# Tuning a nanobody against a bacterial DUF6970 protein

The target, a bacterial DUF6970 domain-containing protein (possibly one domain of it): MPDEPDAQPAAVSDEWLTNLVQQLRQEDPANPPAKIYRYKYKEQTVYYLTSRCCDIPGKLFDVNGEVICEPDGSITGEGDGKCADFFKERTNETLIWEDKREQ

The starting nanobody: QVQLQESGGGLVQAGGSLRLSCAASGSIIRINAATWYRQAPGKQREWVATMLDTGTTNYASSVEGRFTLSRDNAKNTVYLQMNSLKPEDTAVYYCNLLIVSGLYWGQGTQVTVSS

Folding the sequences together gives this model.
């Protein structure tokens, strides 16, 4: 019974969101636990993976899984500067997934 | 706990159609992404199609134009309509659902396409 997903990326595919979650679940739980939200930003649907310890920046993805920017995190906490208005302009927050592992 | 039930598989002749269903039950708020994979005997599992909760769909090149995803949010069910089936589509098809609490897999449903 295939209760365990394959870690191997089977194809160059647009299942990027599911693959991202699979990858995060194969890593040790982050601090704070990783979360993925969906937002509307600049008239587009985007997905935000939260920043995490240590020096792991947050990432903002378009619907195709292409990284748009790193809105926060890294050493300074200010991201990469490419979407400085993200936290002000984002709307329609929806929690997509959170890592509930406690180990 | 979330449980998935795939159904709709079976034996069909080439050129025929089947509709697979993936129904979720248990503690579920909404399906945020739905993915179908398939695995033929002795082969690696391959990605077939993904639907995001926004309605965006993507298909493997081998099935594009023949397979269509859809969903019924009221029933927490995702469908894969498979048309113009070919013998190479023969496989066990697995549904994977992304919800807030994680990724959940169905047990698989056999699709057999005879020539």
């Amino acid at each position: 019974m295939p209760d365990e997903p394959d870690a191997q990326p089977a194809a160059v595919s647009d299942e990027w969101l599911t693959n991202l979650v699979q990858q995060l679940r194969q890593e040790d739980p982050a601090n704070p636990p990783a979360k993925i939200y969906r937002y509307k930003y600049k008239e587009q649907t985007v997905y935000y993976l939260t920043s995490r310890c240590c020096d792991i920046p947050g990432k903002l993805f378009d619907v195709n899984g292409e990284v748009i920017c790193e809105p926060d995190g890294s050493i300074t906490g200010e991201g990469d500067g490419k979407c400085a208005d993200f936290f002000k302009e984002r709307t329609n927050e929806t929690l997509i997934w959170e890592d509930k592992r406690e180990q | 706990q979330v449980q998935l039930q795939e159904s709709g598989g079976g034996l069909v002749q080439a050129g025929g159609s089947l509709r697979l269903s993936c129904a979720a039950s248990g503690s579920i708020i909404r399906i945020n992404a739905a993915t179908w994979y398939r695995q033929a005997p002795g082969k690696q599992r391959e990605w077939v199609a993904t639907m995001l909760d926004t309605g965006t769909t993507n298909y493997a090149s081998s099935v594009e134009g023949r397979f269509t995803l859809s969903r019924d949010n009221a029933k927490n069910t995702v469908y894969l309509q498979m048309n113009s089936l070919k013998p190479e589509d023969t496989a066990v098809y697995y549904c994977n659902l992304l919800i807030v609490s994680g990724l959940y897999w169905g047990q698989g449903t056999q699709v057999t396409v005879s020539s």

The site spanned a target helix around Glu15 to Gln22, the loop before it, and strands carrying Arg38, Tyr47 and Leu95 to Glu98. Numbering is sequential along each chain, not an antibody scheme, and all mutations were in the binder. Every structure and binding change here was computed, and none was measured in the lab.

## 1. Ile99→Thr

Ile99 in CDR3 only grazed target Ile96 and Trp97. Ile99→Thr was predicted to benefit binding and became the working design. Thr99 made equally little contact, but neighbouring Val100 gained a backbone hydrogen bond to target Ile96, so the benefit may have come through the loop's positioning.

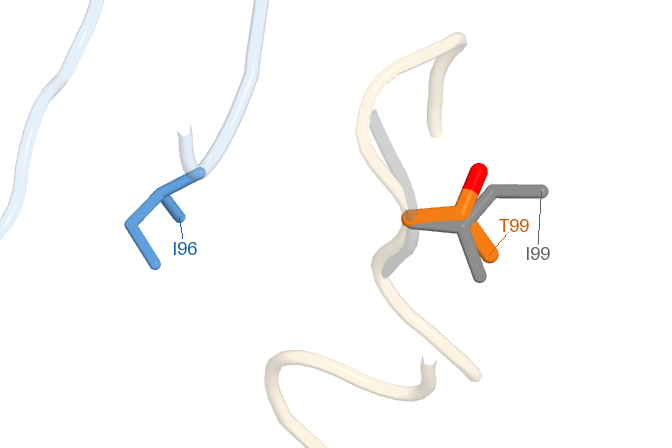
Ile99→Thr beside target Ile96, with the old side chain gray, the new one orange and target residues blue. In every panel, a dashed line is a polar contact in that particular model; the text counts only contacts that most of the models share.

## 2. Leu52→Phe/Thr99→Arg/Leu103→Lys

Leu52 in CDR2 rested on target Tyr47. In CDR3, Thr99 made little contact and Leu103 lay against target Val21 and Gln22. With these mutations, the binder was predicted to hold the target far less firmly. No reliable pose emerged, leaving the cause open, though lysine would plausibly be a poor partner for a hydrophobic valine.

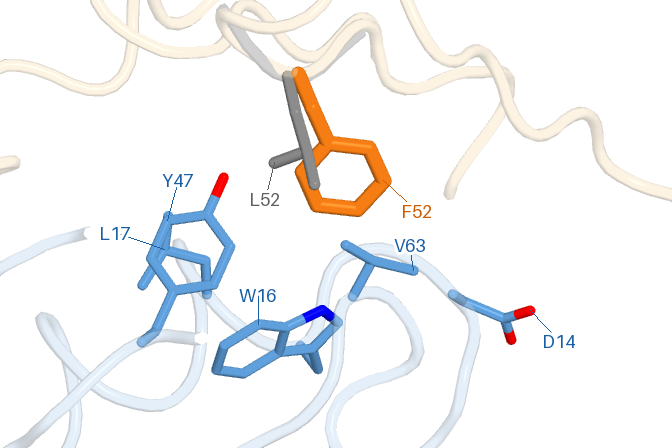
Leu52→Phe, overlaid on the earlier design's pose, near target Leu17, Tyr47 and Val63.

## 3. Thr50→Asn/Asn96→Thr

Thr50 in CDR2 sat against target Glu15, and Asn96 in CDR3 brushed target Thr18. The variant gave a loss in predicted affinity. Asn50 lay against target Asp14 instead, while Thr96 had no consistent partner. Either change could have been responsible.

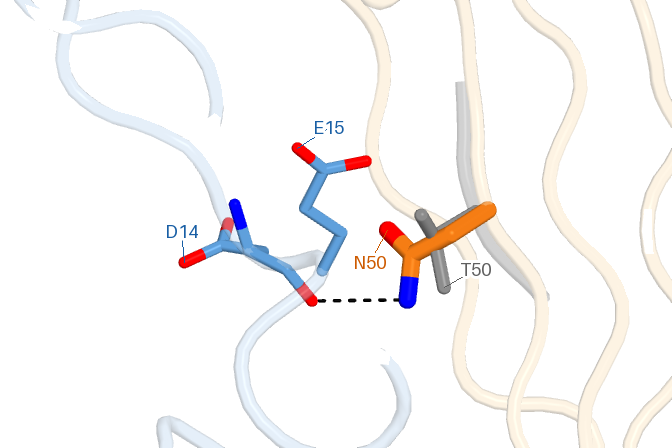
Thr50→Asn beside target Asp14 and Glu15.

## 4. Ser101→Asn/Leu103→Phe

In CDR3, Ser101 skimmed target Trp97 and Leu103 leaned on target Val21 and Gln22. Bottom line on this pair: much poorer predicted binding. Asn101 just reached target Lys100, and Phe103 spread across target Thr18, Val21, Gln22 and Arg25. The ring may have been too bulky for the helix face, but it was never tested alone.

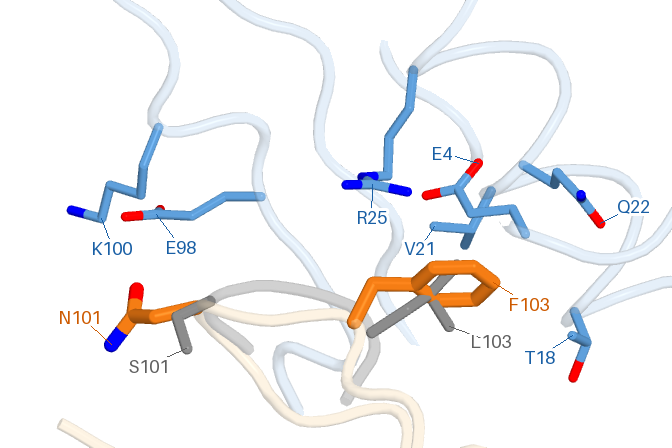
Ser101→Asn/Leu103→Phe with target Thr18, Val21, Gln22, Arg25 and Lys100.

## 5. Ser101→Tyr/Gly102→Ala

Both CDR3 residues had only slight contact with target Trp97. The variant's modelled grip was far looser than before. Tyr101 packed against target Lys100, Ala102 grazed target Arg25 and Trp97, and binder Val100 gained packing on target Ile96. These added contacts did not explain the loss.

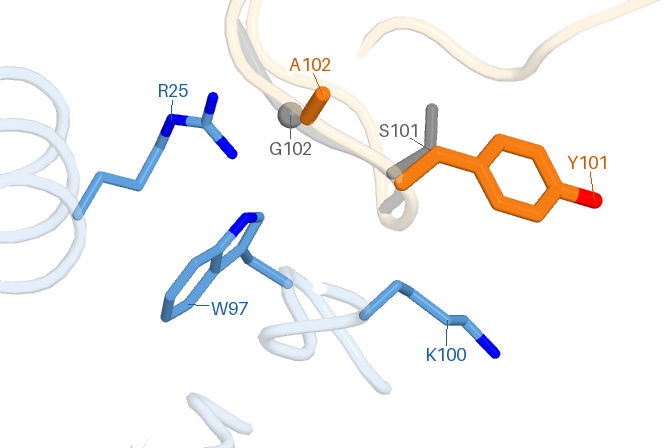
Ser101→Tyr/Gly102→Ala near target Arg25, Trp97 and Lys100.

## 6. Arg30→Phe/Leu52→Ile/Leu98→Val

Arg30 in CDR1 sat near the like-charged target Arg38, and Leu52 touched target Tyr47. Leu98 in CDR3 nestled among target Leu17, Val21 and Trp97. For predicted binding, the combination was very harmful. The model found no convincing pose. Shortening Leu98 may have left that hydrophobic patch underfilled, although the other mutations could also have contributed.

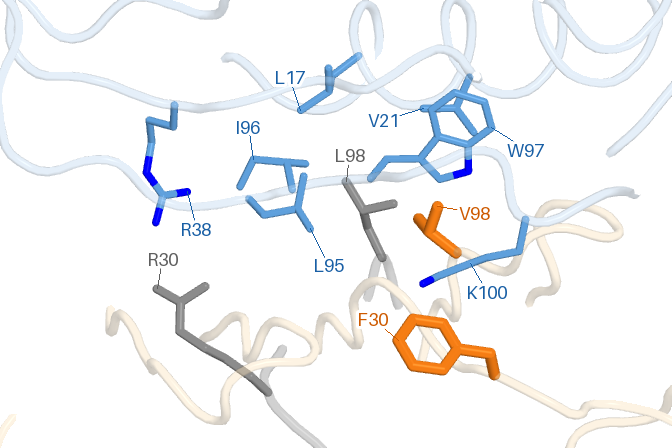
Arg30→Phe/Leu98→Val with target Leu17, Val21, Arg38 and Trp97.

## 7. Thr50→Asn/Thr99→Phe

Thr50 still contacted target Glu15, while Thr99 hardly met target Ile96 and Trp97. With this pair, the binder was predicted to hold the target more firmly, and it became the working design.

Both new residues kept the old contacts. Binder Asp53 gained packing on target Arg38, while Val100 lost its backbone bond to target Ile96. That trade offered no clear explanation. Asn50 had also appeared in variant 3, so its company evidently mattered.

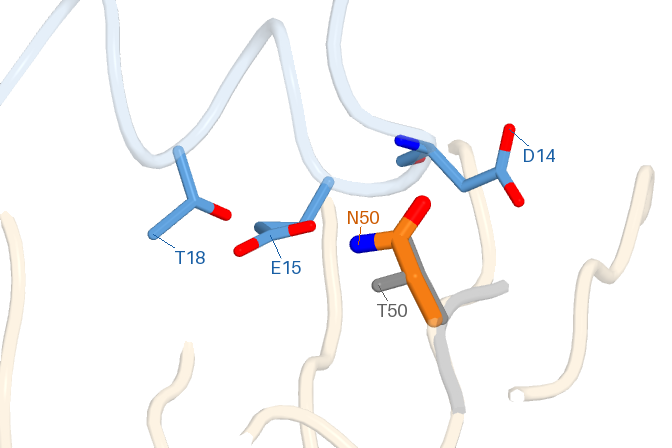
Thr50→Asn near target Asp14, Glu15 and Thr18.

## 8. Ala33→Phe

Ala33 in CDR1 lightly touched target Leu17 and Thr18. Ala33→Phe gave a large loss in predicted affinity. The ring packed on target Leu17, but binder Leu52 lost its own contact there, and binder Thr35 lost a hydrogen bond to target Thr18. New hydrogen bonds from binder Tyr37 and Asn50 did not compensate. In this pose, the ring probably crowded its neighbours.

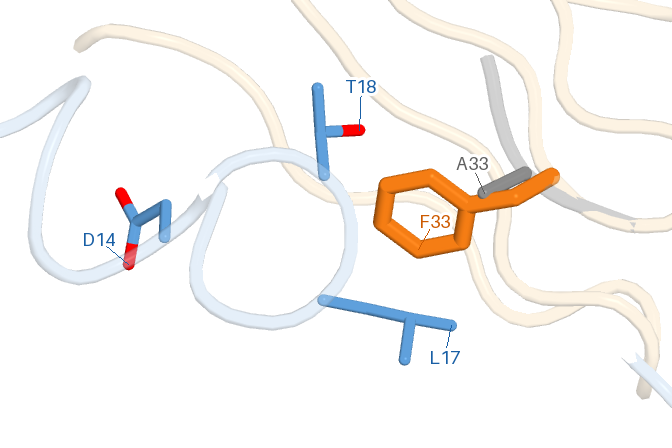
Ala33→Phe beside target Asp14, Leu17 and Thr18.

## 9. Ala33→Phe/Ser101→Asp

Ala33 sat at the edge of target Leu17 and Thr18, and Ser101 skimmed target Trp97. Bottom line on these two: much poorer modelled binding. Phe33 met target Glu15 and Leu17, while Asp101 lay against target Lys100 without forming a salt bridge. Binder Leu52 came away from target Leu17 and Tyr47, again suggesting crowding.

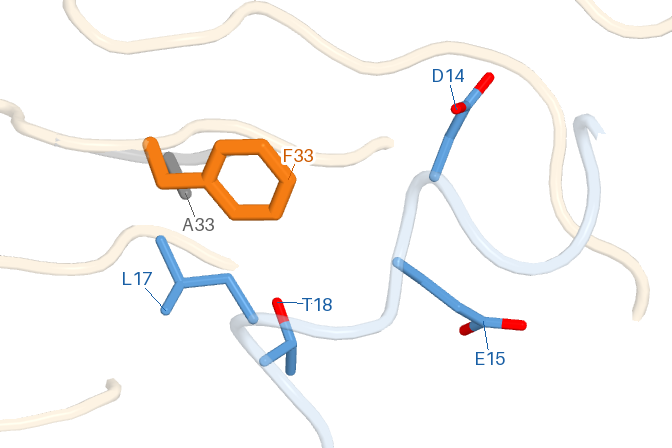
Ala33→Phe with target Asp14, Glu15, Leu17 and Thr18.

## 10. Ala33→Phe/Asn96→Thr/Ser101→Asp

Ala33 and Ser101 had the same light contacts, and Asn96 brushed target Thr18 and Gln22. This variant's predicted grip was much looser than the working design's. Phe33 reached target Leu17, Asp101 met target Lys100, and Thr96 grazed target Thr18. Binder Leu52 again lost both of those hydrophobic partners, target Leu17 and Tyr47, so the extra mutations apparently did not make room for the ring.

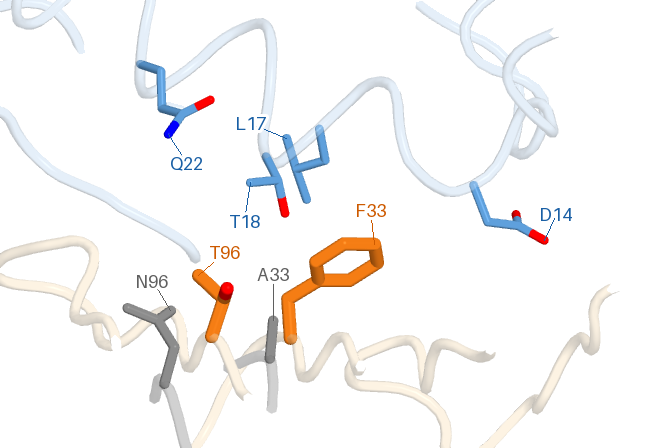
Ala33→Phe/Asn96→Thr near target Asp14, Leu17, Thr18 and Gln22.

## 11. Leu52→Phe

Leu52 now packed against target Leu17, Tyr47 and Val63. Leu52→Phe was harmful to predicted binding. Phe52 lay against target Trp16 and Leu17 instead, and binder Asp53 lost its packing on target Arg38 and its hydrogen bond to target Tyr47. The larger side chain likely nudged CDR2 out of place.

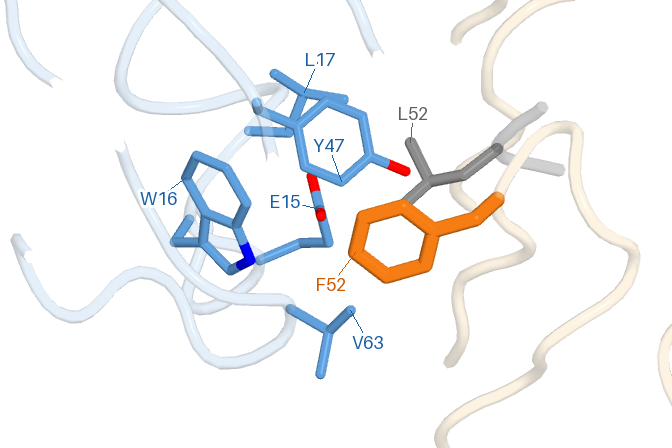
Leu52→Phe among target Trp16, Leu17, Tyr47 and Val63.

## 12. Asn50→Arg

Asn50 rested on target Glu15. With Asn50→Arg, the binder was expected to hold the target far less firmly. Arg50 packed on target Asp14 and hydrogen-bonded to its backbone, while binder Tyr37 picked up target Glu15. Despite the nearby acids, arginine formed no salt bridge, and it was probably too long for the space.

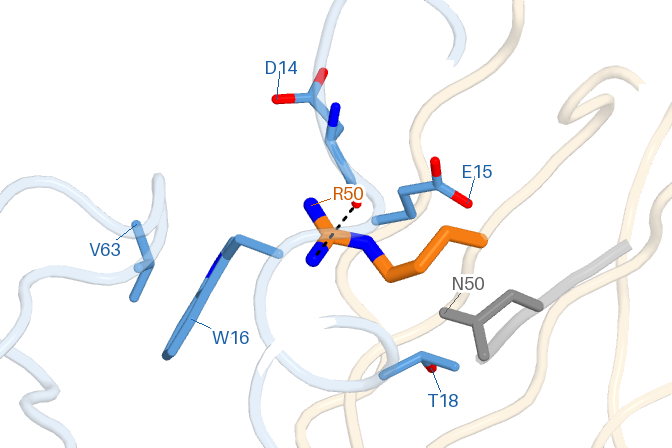
Asn50→Arg near target Asp14, Glu15 and Trp16.

## 13. Ala33→Phe/Phe99→Thr/Gly102→Asp

All three original residues made only glancing contacts: Ala33 with target Leu17 and Thr18, Phe99 with target Ile96 and Trp97, and Gly102 with target Arg25 and Trp97. The variant gave a gain in predicted affinity and became the working design.

The pose shifted. Asp102 formed a salt bridge with target Arg25, Phe33 packed on target Asp14, Leu17 and Tyr47, and Thr99 stayed peripheral. Binder Thr35 switched its hydrogen bond from target Thr18 to Asp14, and binder Asn32 gained one to the target Leu95 backbone. The salt bridge may have favoured a pose with room for the previously costly ring, but neither Asp102 nor the return to Thr99 was tested alone.

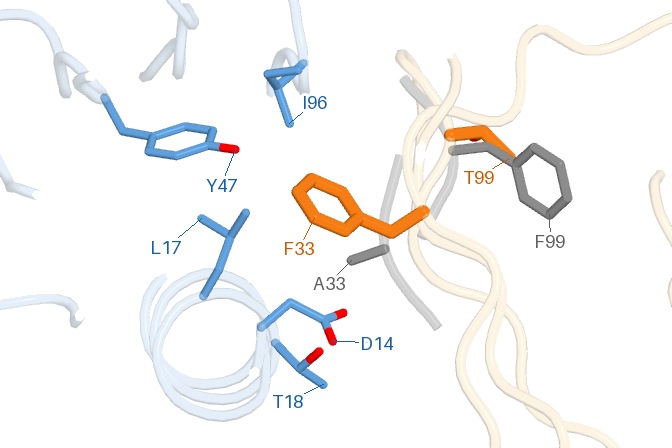
Ala33→Phe/Phe99→Thr with target Asp14, Leu17, Tyr47 and Ile96.

## 14. Asn50→Arg/Asn96→Val/Val100→Ile

Asn50 now hydrogen-bonded to target Asp14, Asn96 grazed target Thr18, and Val100 in CDR3 paired backbones with target Glu98. Bottom line on the trio: far poorer predicted binding.

Ile100 kept the pairing and added packing on target Leu95, while Val96 remained marginal. Arg50 reached to the target Val63 backbone, and binder Phe33 and Thr35 lost contacts with target Asp14. Given variant 12, arginine was the likeliest culprit.

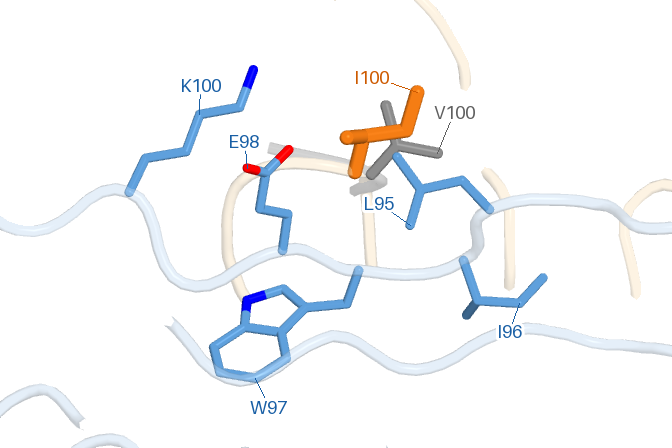
Val100→Ile beside target Leu95, Ile96, Trp97 and Glu98.

## 15. Thr35→Gln

Thr35 in CDR1 packed against target Asp14 and hydrogen-bonded to it. The variant's computed grip was far looser than before. Gln35 hardly touched target Asp14 or Thr18. Binder Phe33 lost target Leu17 and Tyr47, and binder Tyr37 lost its hydrogen bond to target Thr18. The longer side chain seemed to disrupt a closely fitted group.

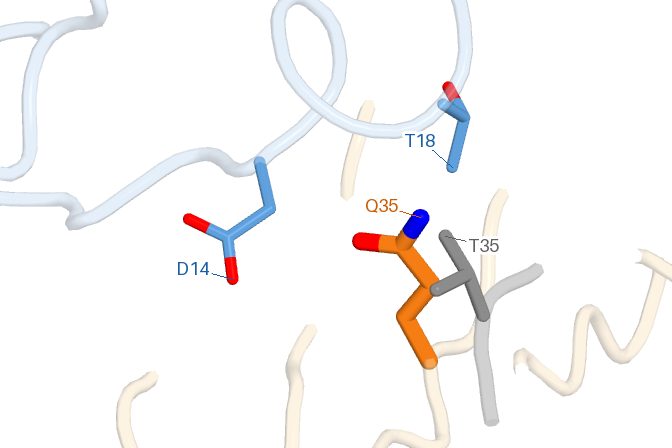
Thr35→Gln near target Asp14 and Thr18.

## 16. Arg30→Glu/Asn32→Trp/Val100→Phe

Arg30 brushed target Thr94 and Leu95. Asn32 in CDR1 hydrogen-bonded to the backbone of target Leu95 and Ile96, and Val100 paired with target Glu98. These mutations were very harmful to predicted binding, and no trustworthy pose remained. Tryptophan could not have reproduced asparagine's amide bonds to the strand, which was one plausible cause.

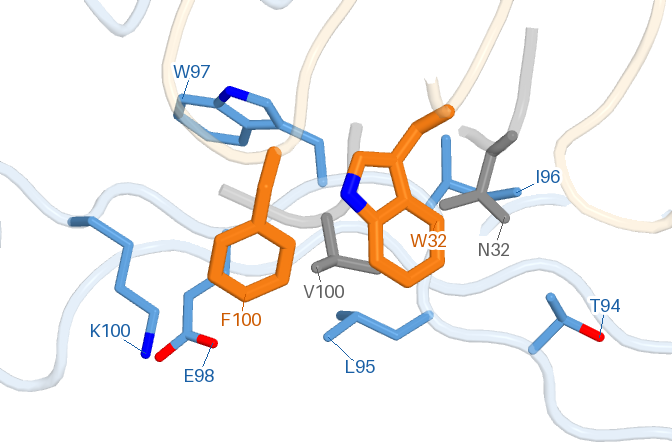
Asn32→Trp/Val100→Phe along target Thr94 to Glu98.

## The final design

Variant 13 was the best overall, carrying Ala33→Phe/Thr50→Asn/Ile99→Thr/Gly102→Asp. Its predicted binding was far better than the start's, and its interface was modelled with confidence.

Its sequence: QVQLQESGGGLVQAGGSLRLSCAASGSIIRINFATWYRQAPGKQREWVANMLDTGTTNYASSVEGRFTLSRDNAKNTVYLQMNSLKPEDTAVYYCNLLTVSDLYWGQGTQVTVSS

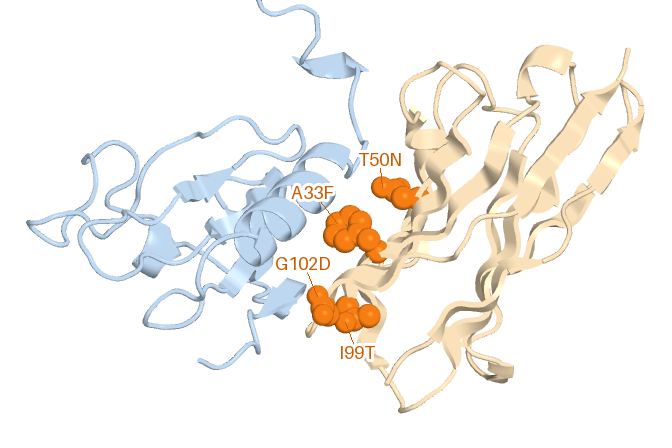
The final complex, with the target pale blue, the binder pale orange and side chains that differ from the start as orange spheres.

## What this target wants

The predictions favoured hydrophobic packing framed by well-placed polar groups. Binder Leu98 covered target Leu17, Val21, Ile96 and Trp97, while binder Leu103 lay along the helix. Binder Asn32 and Val100 secured the target strand by hydrogen-bonding to its backbone.

Compact polar side chains at binder positions 35 and 50 suited target Asp14, which binder Trp47 also engaged. Binder Asp53 and Asp102 formed salt bridges with target Arg38 and Arg25, and framework Arg45 paired with target Glu15. Phenylalanine at binder position 33 was favoured only alongside Thr99 and Asp102, in the shifted pose.

The models argued against Gln35, Arg50 and Phe52 in the binder, each costly by itself. Replacing binder Ser101 or either CDR3 leucine also fared badly, though only ever in combination. Added bulk and contacts were poor guides to predicted affinity, especially when they displaced interactions already in place.